Scientist: A methionine on a loop of our target, a bacterial metal-binding protein, lies against one strand of a 66-residue minibinder.

The target sequence is: MPDTSSAAGPQMTVYRSTSCGCCTQWGAHIASAGFRIDDHVTEDMNDVKQEHGVSSQQASCHTADVEGFVIEGHVPASAIQRLLRERPNIRGLAVPGMPMSSPGMEVPGVEAEPFEVLAINHDGTTSVFARY

The starting binder is: RISDEEFRRIVRKLRLVFRHFGYDDFIAVRYSDHTVLFYMPGEGAFFLFDARENRLYWIDKNMLLQ

A model of the two together, with the target as the first chain:
């Protein structure tokens, strides 16, 4: 009885500022992969990032939480799905900046670029989680 | 240092990107030897493009004071 899920996917809380147009595109990508988005617009993004352990070097215009993991930036749904499958002992995932063709950055006429998804360790260090 | 040709190419590319986000009006200036700052006056938003990384960053205006 899948009574807790009308969309059959995990719920993700997304915190964003009002000036973040690219968050909408990333959110659509995540929703299409089956995540349920709980969208929270806030003016205090610095407080959200501090509470989730997001450093200034990793900061983006949105920060998300899924099942206790932090998701920072334009992280692909496939990386998040792997995270939830493997559940490594890490704080979360980050994509630095907004790589072209990362989710929400797919723009016609703009060449895709490779990018990395970083694991954020509990001590604040990072390592490569996935390459795209 | 970003050449005039490279600067124009960067601006042309990012106009497509910013139009995709719904931003039609921006000011672009060279910010460093390898970065271009974009300002969206209607939204009060800042972006920094790093030409060495080929990477766009959203910038909180308060972080520009650091």
């Amino acid at each position: 009885m899948p009574d807790t899920s009308s969309a059959a996917g995990p719920q993700m809380t997304v915190y964003r500022s009002t000036s973040c147009g690219c968050c909408t595109q990333w959110g659509a990508h995540i929703a299409s992969a089956g995540f349920r988005i709980d969208d929270h617009v806030t003016e205090d993004m610095n407080d959200v990032k501090q509470e989730h352990g997001v450093s200034s070097q990793q900061a983006s215009c949105h920060t998300a939480d899924v099942e206790g993991f932090v998701i920072e930036g334009h992280v692909p749904a496939s990386a998040i799905q792997r995270l939830l499958r493997e559940r490594p002992n890490i704080r979360g995932l980050a994509v630095p900046g907004m790589p072209m063709s990362s989710p929400g950055m797919e723009v016609p006429g703009v060449e895709a670029e490779p990018f990395e998804v970083l694991a954020i360790n509990h001590d604040g260090t990072t390592s490569v989680f996935a390459r795209y | 240092r970003i050449s005039d040709e490279e600067f124009r190419r960067i601006v042309r590319k990012l106009r497509l990107v910013f139009r995709h986000f719904g931003y039609d009006d921006f000011i672009a200036v060279r910010y460093s030897d390898h970065t271009v700052l974009f300002y969206m006056p209607g939204e009060g938003a800042f972006f920094l493009f790093d030409a060495r990384e080929n990477r766009l960053y959203w910038i909180d205006k308060n972080m520009l004071l650091q």

How do they meet?

Colleague: That methionine is target M98, which touches binder F47 and L56. The binder's fourth strand follows the target loop, while its first helix covers target M100, M105, V107 and V110. All structures and binding changes here are computed predictions, not measurements. Each mutant is made from, and compared with, the best binder so far, the incumbent.

Scientist: Is L56->E an upgrade over the incumbent?

Colleague: No, it's a predicted downgrade. Binder L56 shares a backbone hydrogen bond with target M98 and also rests against it. With glutamate, no reliable binding arrangement emerges, probably because a charge is costly to bury beside methionine.

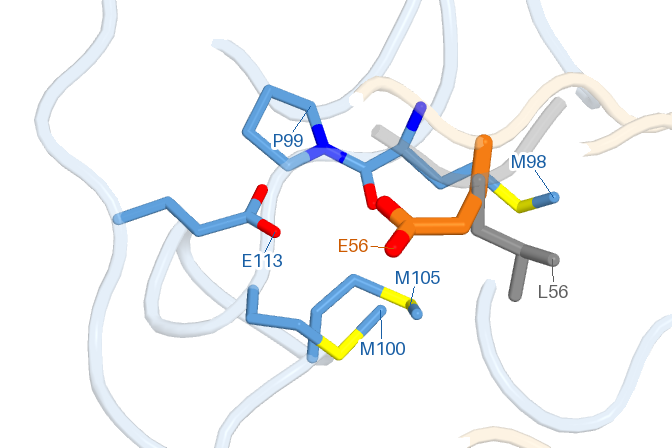
L56->E near target M98, M100 and M105, with the old side chain gray, the new one orange and target residues blue. In every panel, a dashed line is a polar contact in that particular model; a bond that most other predictions lack is treated as absent in the text.

Scientist: Would ordering G42->K/M63->E give me a better binder?

Colleague: No, an equivalent one, by prediction. Binder position 42 has no lasting contact either way. Position 63 loses its contact with target S56, while binder H20 gains hydrogen bonds to target Q25. These shifts may be minor or may cancel.

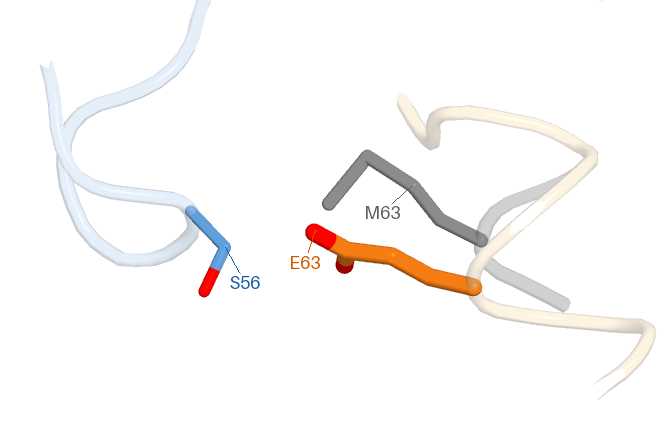
M63->E beside target S56.

Scientist: Say whether N54->E/R55->K raises binding.

Colleague: It doesn't; it lowers predicted binding. Binder N54 hydrogen-bonds to target E113. Binder R55 forms a salt bridge with that glutamate, bonds to the backbone of target P96 and lies against G97 and P99. The mutant cannot be placed confidently. Glutamate may repel target E113, and lysine may miss arginine's hydrogen bonds, but their effects aren't separated.

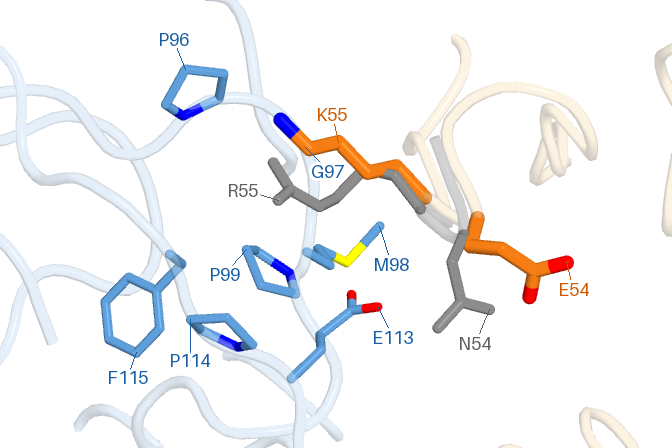
N54->E/R55->K near target P96, G97, P99 and E113.

Scientist: Is R12->E an upgrade?

Colleague: No, it's modelled as a sideways move. Neither side chain at this helix position keeps hold of the target, which may explain why reversing the charge makes little difference here.

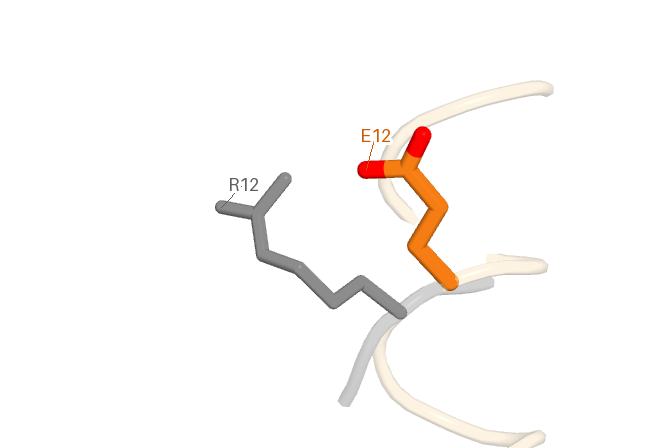
R12->E, with no target residue near enough to draw.

Scientist: Would K13->Q/F21->I/R55->I/L56->F give me a better binder?

Colleague: No, a far worse one is predicted. In the helix, binder K13 touches target V110, and binder F21 touches target C22 and M105. In the strand, binder R55 and L56 hold the loop around target M98. Changing both surfaces leaves no dependable complex, and no single mutation can be blamed.

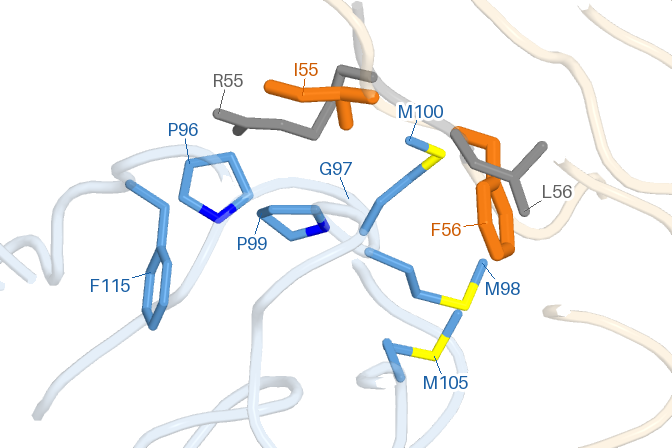
R55->I/L56->F beside the target loop from P96 to M100.

Scientist: Does L16->I/M63->E raise binding?

Colleague: It doesn't; computed binding is flat. Binder L16 leans on target V110, whereas isoleucine only grazes target V107, P108 and V110. Binder V17 loses target V107, and position 63 again loses target S56. These contacts appear to tolerate some loosening.

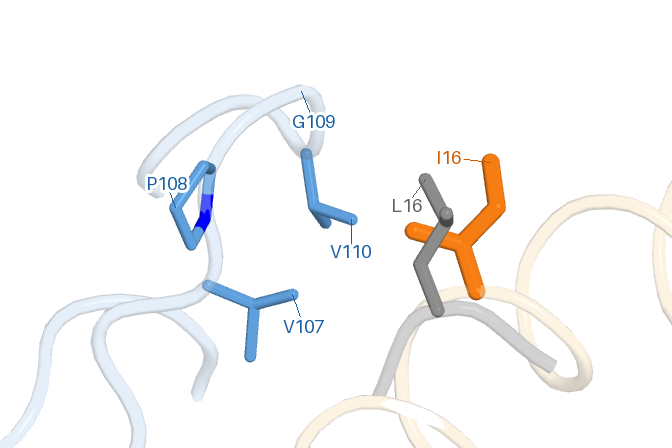
L16->I beside target V107 to V110.

Scientist: Is K13->A/L56->F an upgrade?

Colleague: No, a downgrade is expected. Binder K13 and L56 contact target V110 and M98 respectively, and the mutant's placement is uncertain. Alanine may be too short, or phenylalanine too bulky. Both mutants containing L56->F fare worse, but both also change position 13.

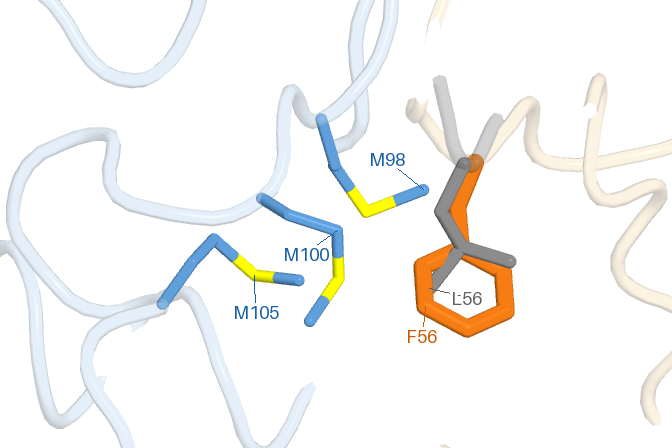
L56->F among target M98, M100 and M105.

Scientist: Would ordering F49->W/M63->G get me a better binder?

Colleague: Yes, a better predicted binder, and it becomes the incumbent. Binder F49, on the third strand, has no stable contact, but tryptophan reaches target M100, and a broad aromatic ring suits methionine. Glycine at 63 gives up target S56. Elsewhere, binder Q66 gains a hydrogen bond to target K49, and binder R55 loses its salt bridge. The tryptophan is a plausible cause, though the glycine could contribute.

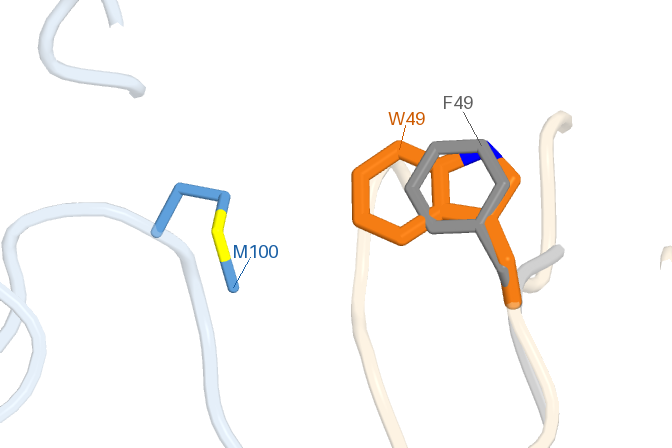
F49->W beside target M100.

Scientist: Say whether R55->W raises binding.

Colleague: It doesn't; modelled binding falls sharply. Binder R55 still bonds to the backbone of target P96 and lies along G97 and P99. With tryptophan, there is no trustworthy fit. This lone mutation suggests that a rigid ring cannot replace arginine's flexible reach and hydrogen-bonding tip.

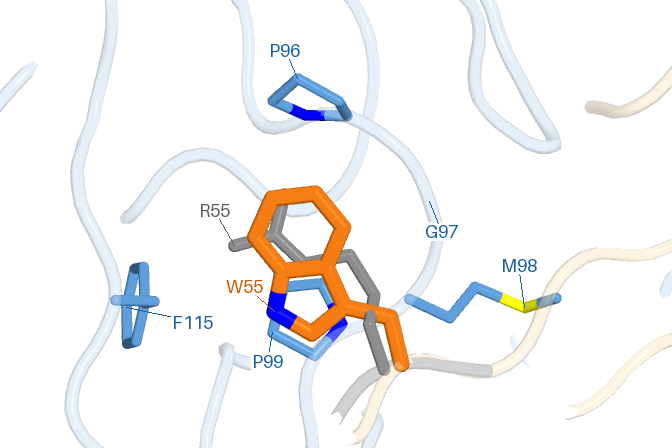
R55->W near target P96, G97 and P99.

Scientist: Is K13->V/Y57->N an upgrade?

Colleague: No, it's a large predicted downgrade. Binder K13 meets target V110, and binder Y57 covers target G97. Both replacements are shorter, and the mutant finds no convincing position. Lost coverage at either site could be responsible.

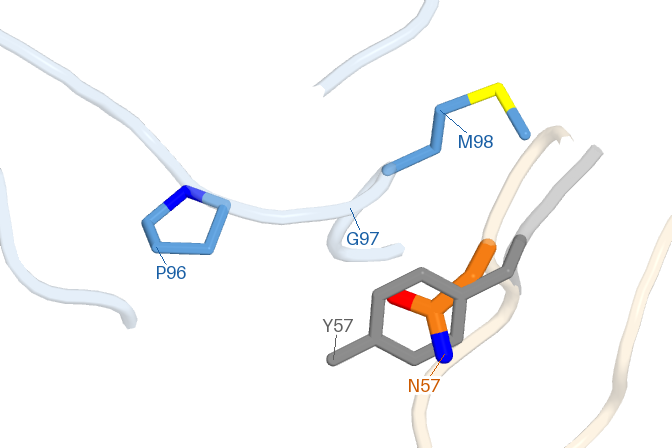
Y57->N near target P96, G97 and M98.

Scientist: Would Y57->L give me a better binder?

Colleague: No, a worse one, by prediction. Leucine only brushes target G97 and M98, and binder R55 also loses its contact with that glycine. Having no side chain, glycine exposes flat backbone, which tyrosine's ring probably covers better than branched leucine.

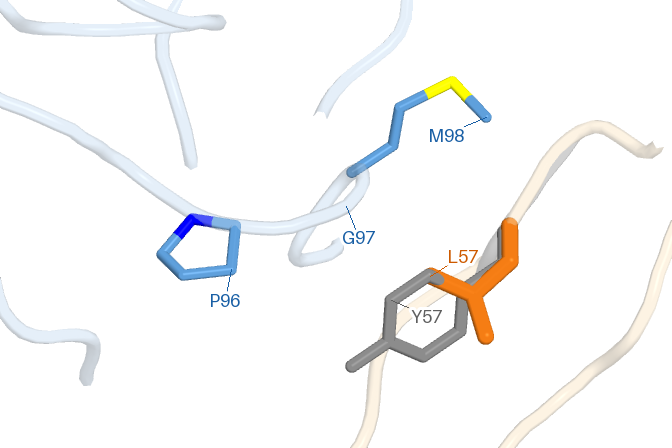
Y57->L near target G97 and M98.

Scientist: Does V29->L/G63->E raise binding?

Colleague: It doesn't; it lowers computed binding. Binder position 29, on the first strand, stays off the target, while position 63 goes from no stable contact to skimming target N46. Despite some gains elsewhere, binder W49 loses target M100 and binder Q66 loses its bond to target K49. Either mutation might be shifting how the sheet sits.

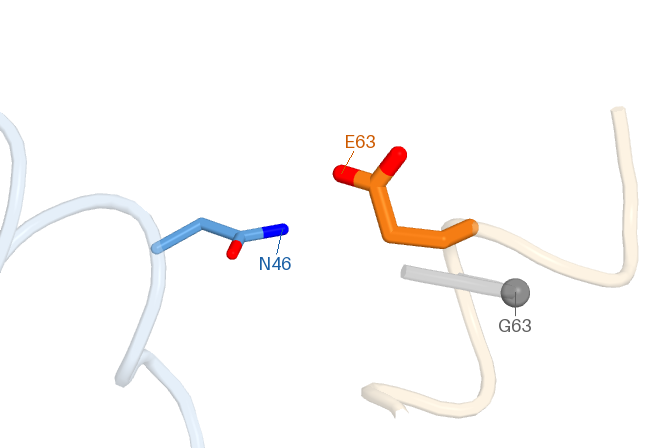
G63->E near target N46.

Scientist: Is L16->I/R19->E/H20->W/E43->N an upgrade?

Colleague: Yes, it's a predicted upgrade, and all four mutations carry forward. Binder H20 touches target V107, while tryptophan spans both V107 and P108. Isoleucine at 16 keeps target V110 but drops G109, and binder positions 19 and 43 remain out of contact. Binder F21 gains target V107, although binder W49 loses target M100. Broader nonpolar cover may help, but no mutation is isolated.

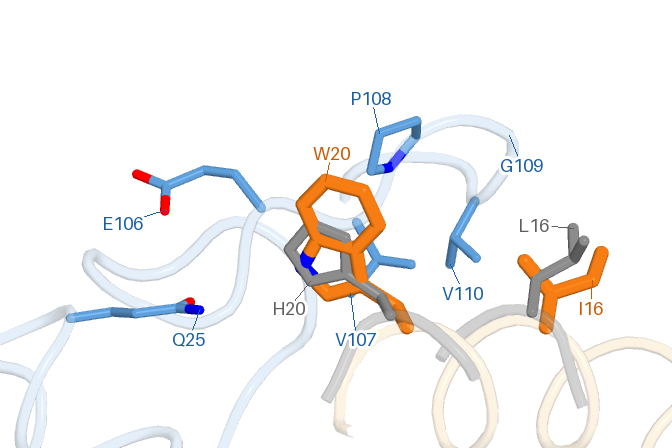
L16->I/H20->W near target Q25, V107, P108 and V110.

Scientist: Would ordering K13->R/W20->N give me a better binder?

Colleague: Yes, a better one is predicted, making it the incumbent. Arginine keeps lysine's contact with target V110. Binder position 20 leaves target V107 and P108 for Q25, a suitably polar partner for asparagine. Binder I16 shifts to target V107, binder V17 shifts to target M105, and binder F21 adds target G21. The helix seems to settle differently, through either mutation or both.

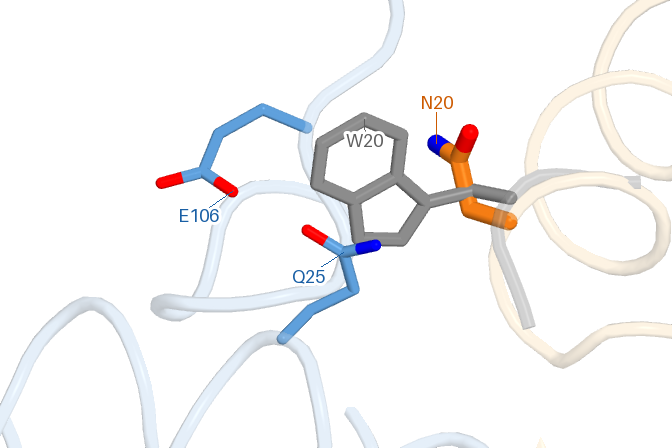
W20->N near target Q25 and E106, with the old binder laid onto the new pose.

Scientist: Say whether R13->K/N54->P/L56->Y/L65->V raises binding.

Colleague: It doesn't; predicted binding drops greatly. Binder N54 now shares a backbone hydrogen bond with target M100, which disappears with proline, a residue that constrains the backbone. Tyrosine keeps the bond to target M98 and adds contact with M100, but brings a hydroxyl among methionines. Binder position 13 still touches target V110, and position 65 still grazes target A59. Helix contacts also slip toward their earlier pattern, so several causes are possible.

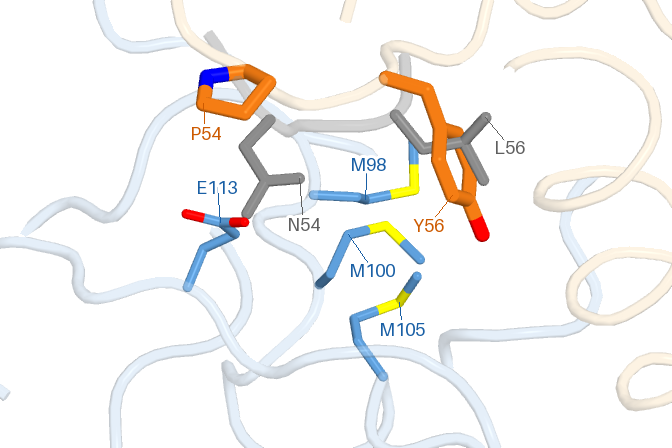
N54->P/L56->Y near target M98, M100, M105 and E113.

Scientist: Is R12->E an upgrade over the present incumbent?

Colleague: Yes, it's a computed upgrade, and it is kept. Position 12 still has no lasting contact, but neighboring binder R13 gains contacts with target M100 and V107 and a hydrogen bond to S101. Binder K61 loses a salt bridge with target D44. The same mutation is neutral in the starting binder, which has lysine at 13, so perhaps removing an adjacent positive charge helps the arginine settle.

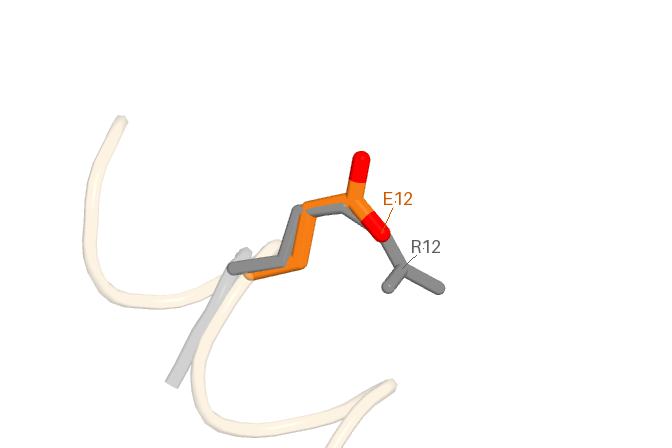
R12->E, with no target residue close enough to show.

Scientist: Would K61->E/L64->M give me a better binder?

Colleague: No, an equivalent one is expected, so the incumbent stays. Binder K61, in a loop, bonds to the backbone of target E43. Glutamate bonds to target S19 instead, but sits near the like charge of target E43. Position 64 trades a faint contact with target N46 for one with S56. The exchanges may roughly balance.

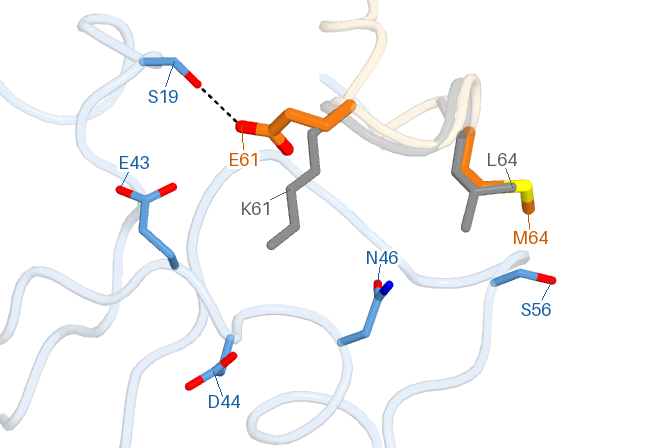
K61->E/L64->M near target S19, E43, N46 and S56.

Scientist: Does R13->K/Y57->F raise binding?

Colleague: It doesn't; it lowers modelled binding. Lysine retains target M100 and V110 but loses V107, the hydrogen bond to S101 and a salt bridge with E113. Phenylalanine still covers target G97. That points toward the loss of arginine's branched tip, though tyrosine's missing hydroxyl could matter too.

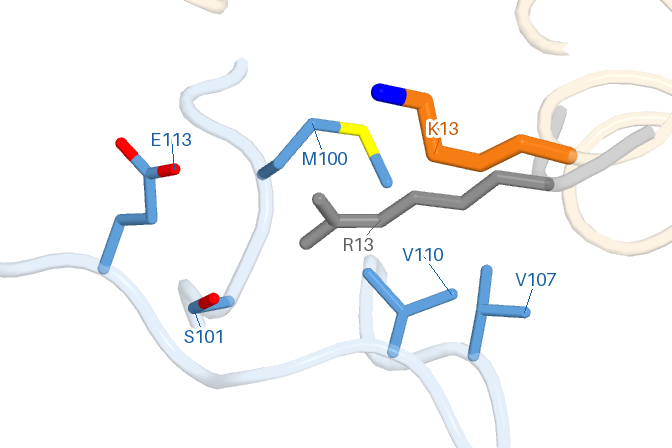
R13->K among target M100, S101, V107, V110 and E113.

Scientist: Is E12->R/R13->K/I16->L/N20->H an upgrade?

Colleague: No, it's a large predicted downgrade. These mutations restore four starting helix residues. Binder position 12 stays out of contact, 13 keeps only target V110, and 16 moves from target V107 to G109 and V110. Position 20 abandons target Q25, including a hydrogen bond, for V107. Binder V17 also loses target M105, suggesting that these positions together set how the helix sits.

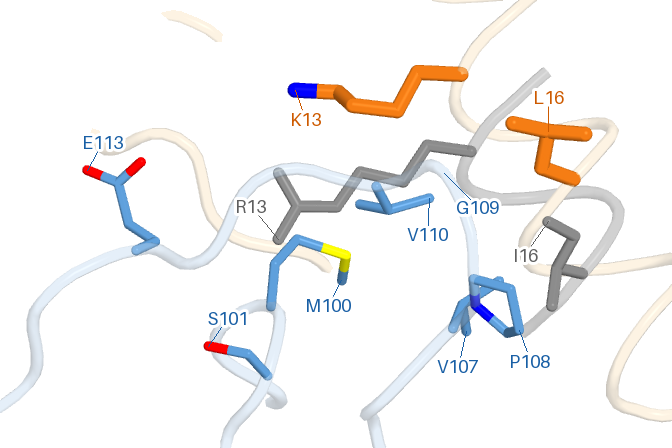
R13->K/I16->L near target M100, S101, V107, V110 and E113.

Scientist: Which design is best overall?

Colleague: The one carrying R12->E/K13->R/L16->I/R19->E/H20->N/E43->N/F49->W/M63->G. It is predicted to bind far better than the start, with a confidently modelled interface.

Its sequence is: RISDEEFRRIVERLRIVFENFGYDDFIAVRYSDHTVLFYMPGNGAFFLWDARENRLYWIDKNGLLQ

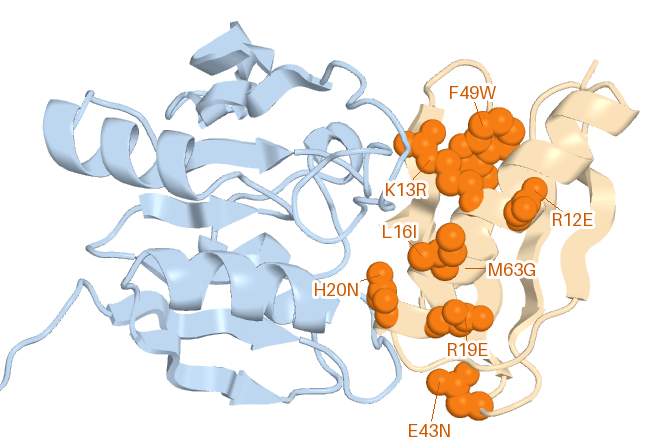
The whole final complex, with the target pale blue, the binder pale orange and side chains that differ from the start as orange spheres.

Scientist: What does this target want from a binder?

Colleague: The predictions favor a strand that pairs with the backbone of target M98 and M100. On the binder, that means asparagine at 54, arginine at 55 reaching target P96, a ring at 57 over target G97, and leucine at 56. Binder F21, F47 and W49 add aromatic cover for the target's methionines.

In the helix, they favor arginine at 13 reaching target S101 and E113, with glutamate beside it at 12. Compact nonpolar residues at 16 and 17 meet target V107 and M105, and asparagine at 20 meets target Q25.

They disfavor glutamate at binder position 56, tryptophan at 55 and leucine at 57. Proline or glutamate at 54, aromatics at 56 and a return to lysine at 13 also look risky, though those appear only alongside other mutations.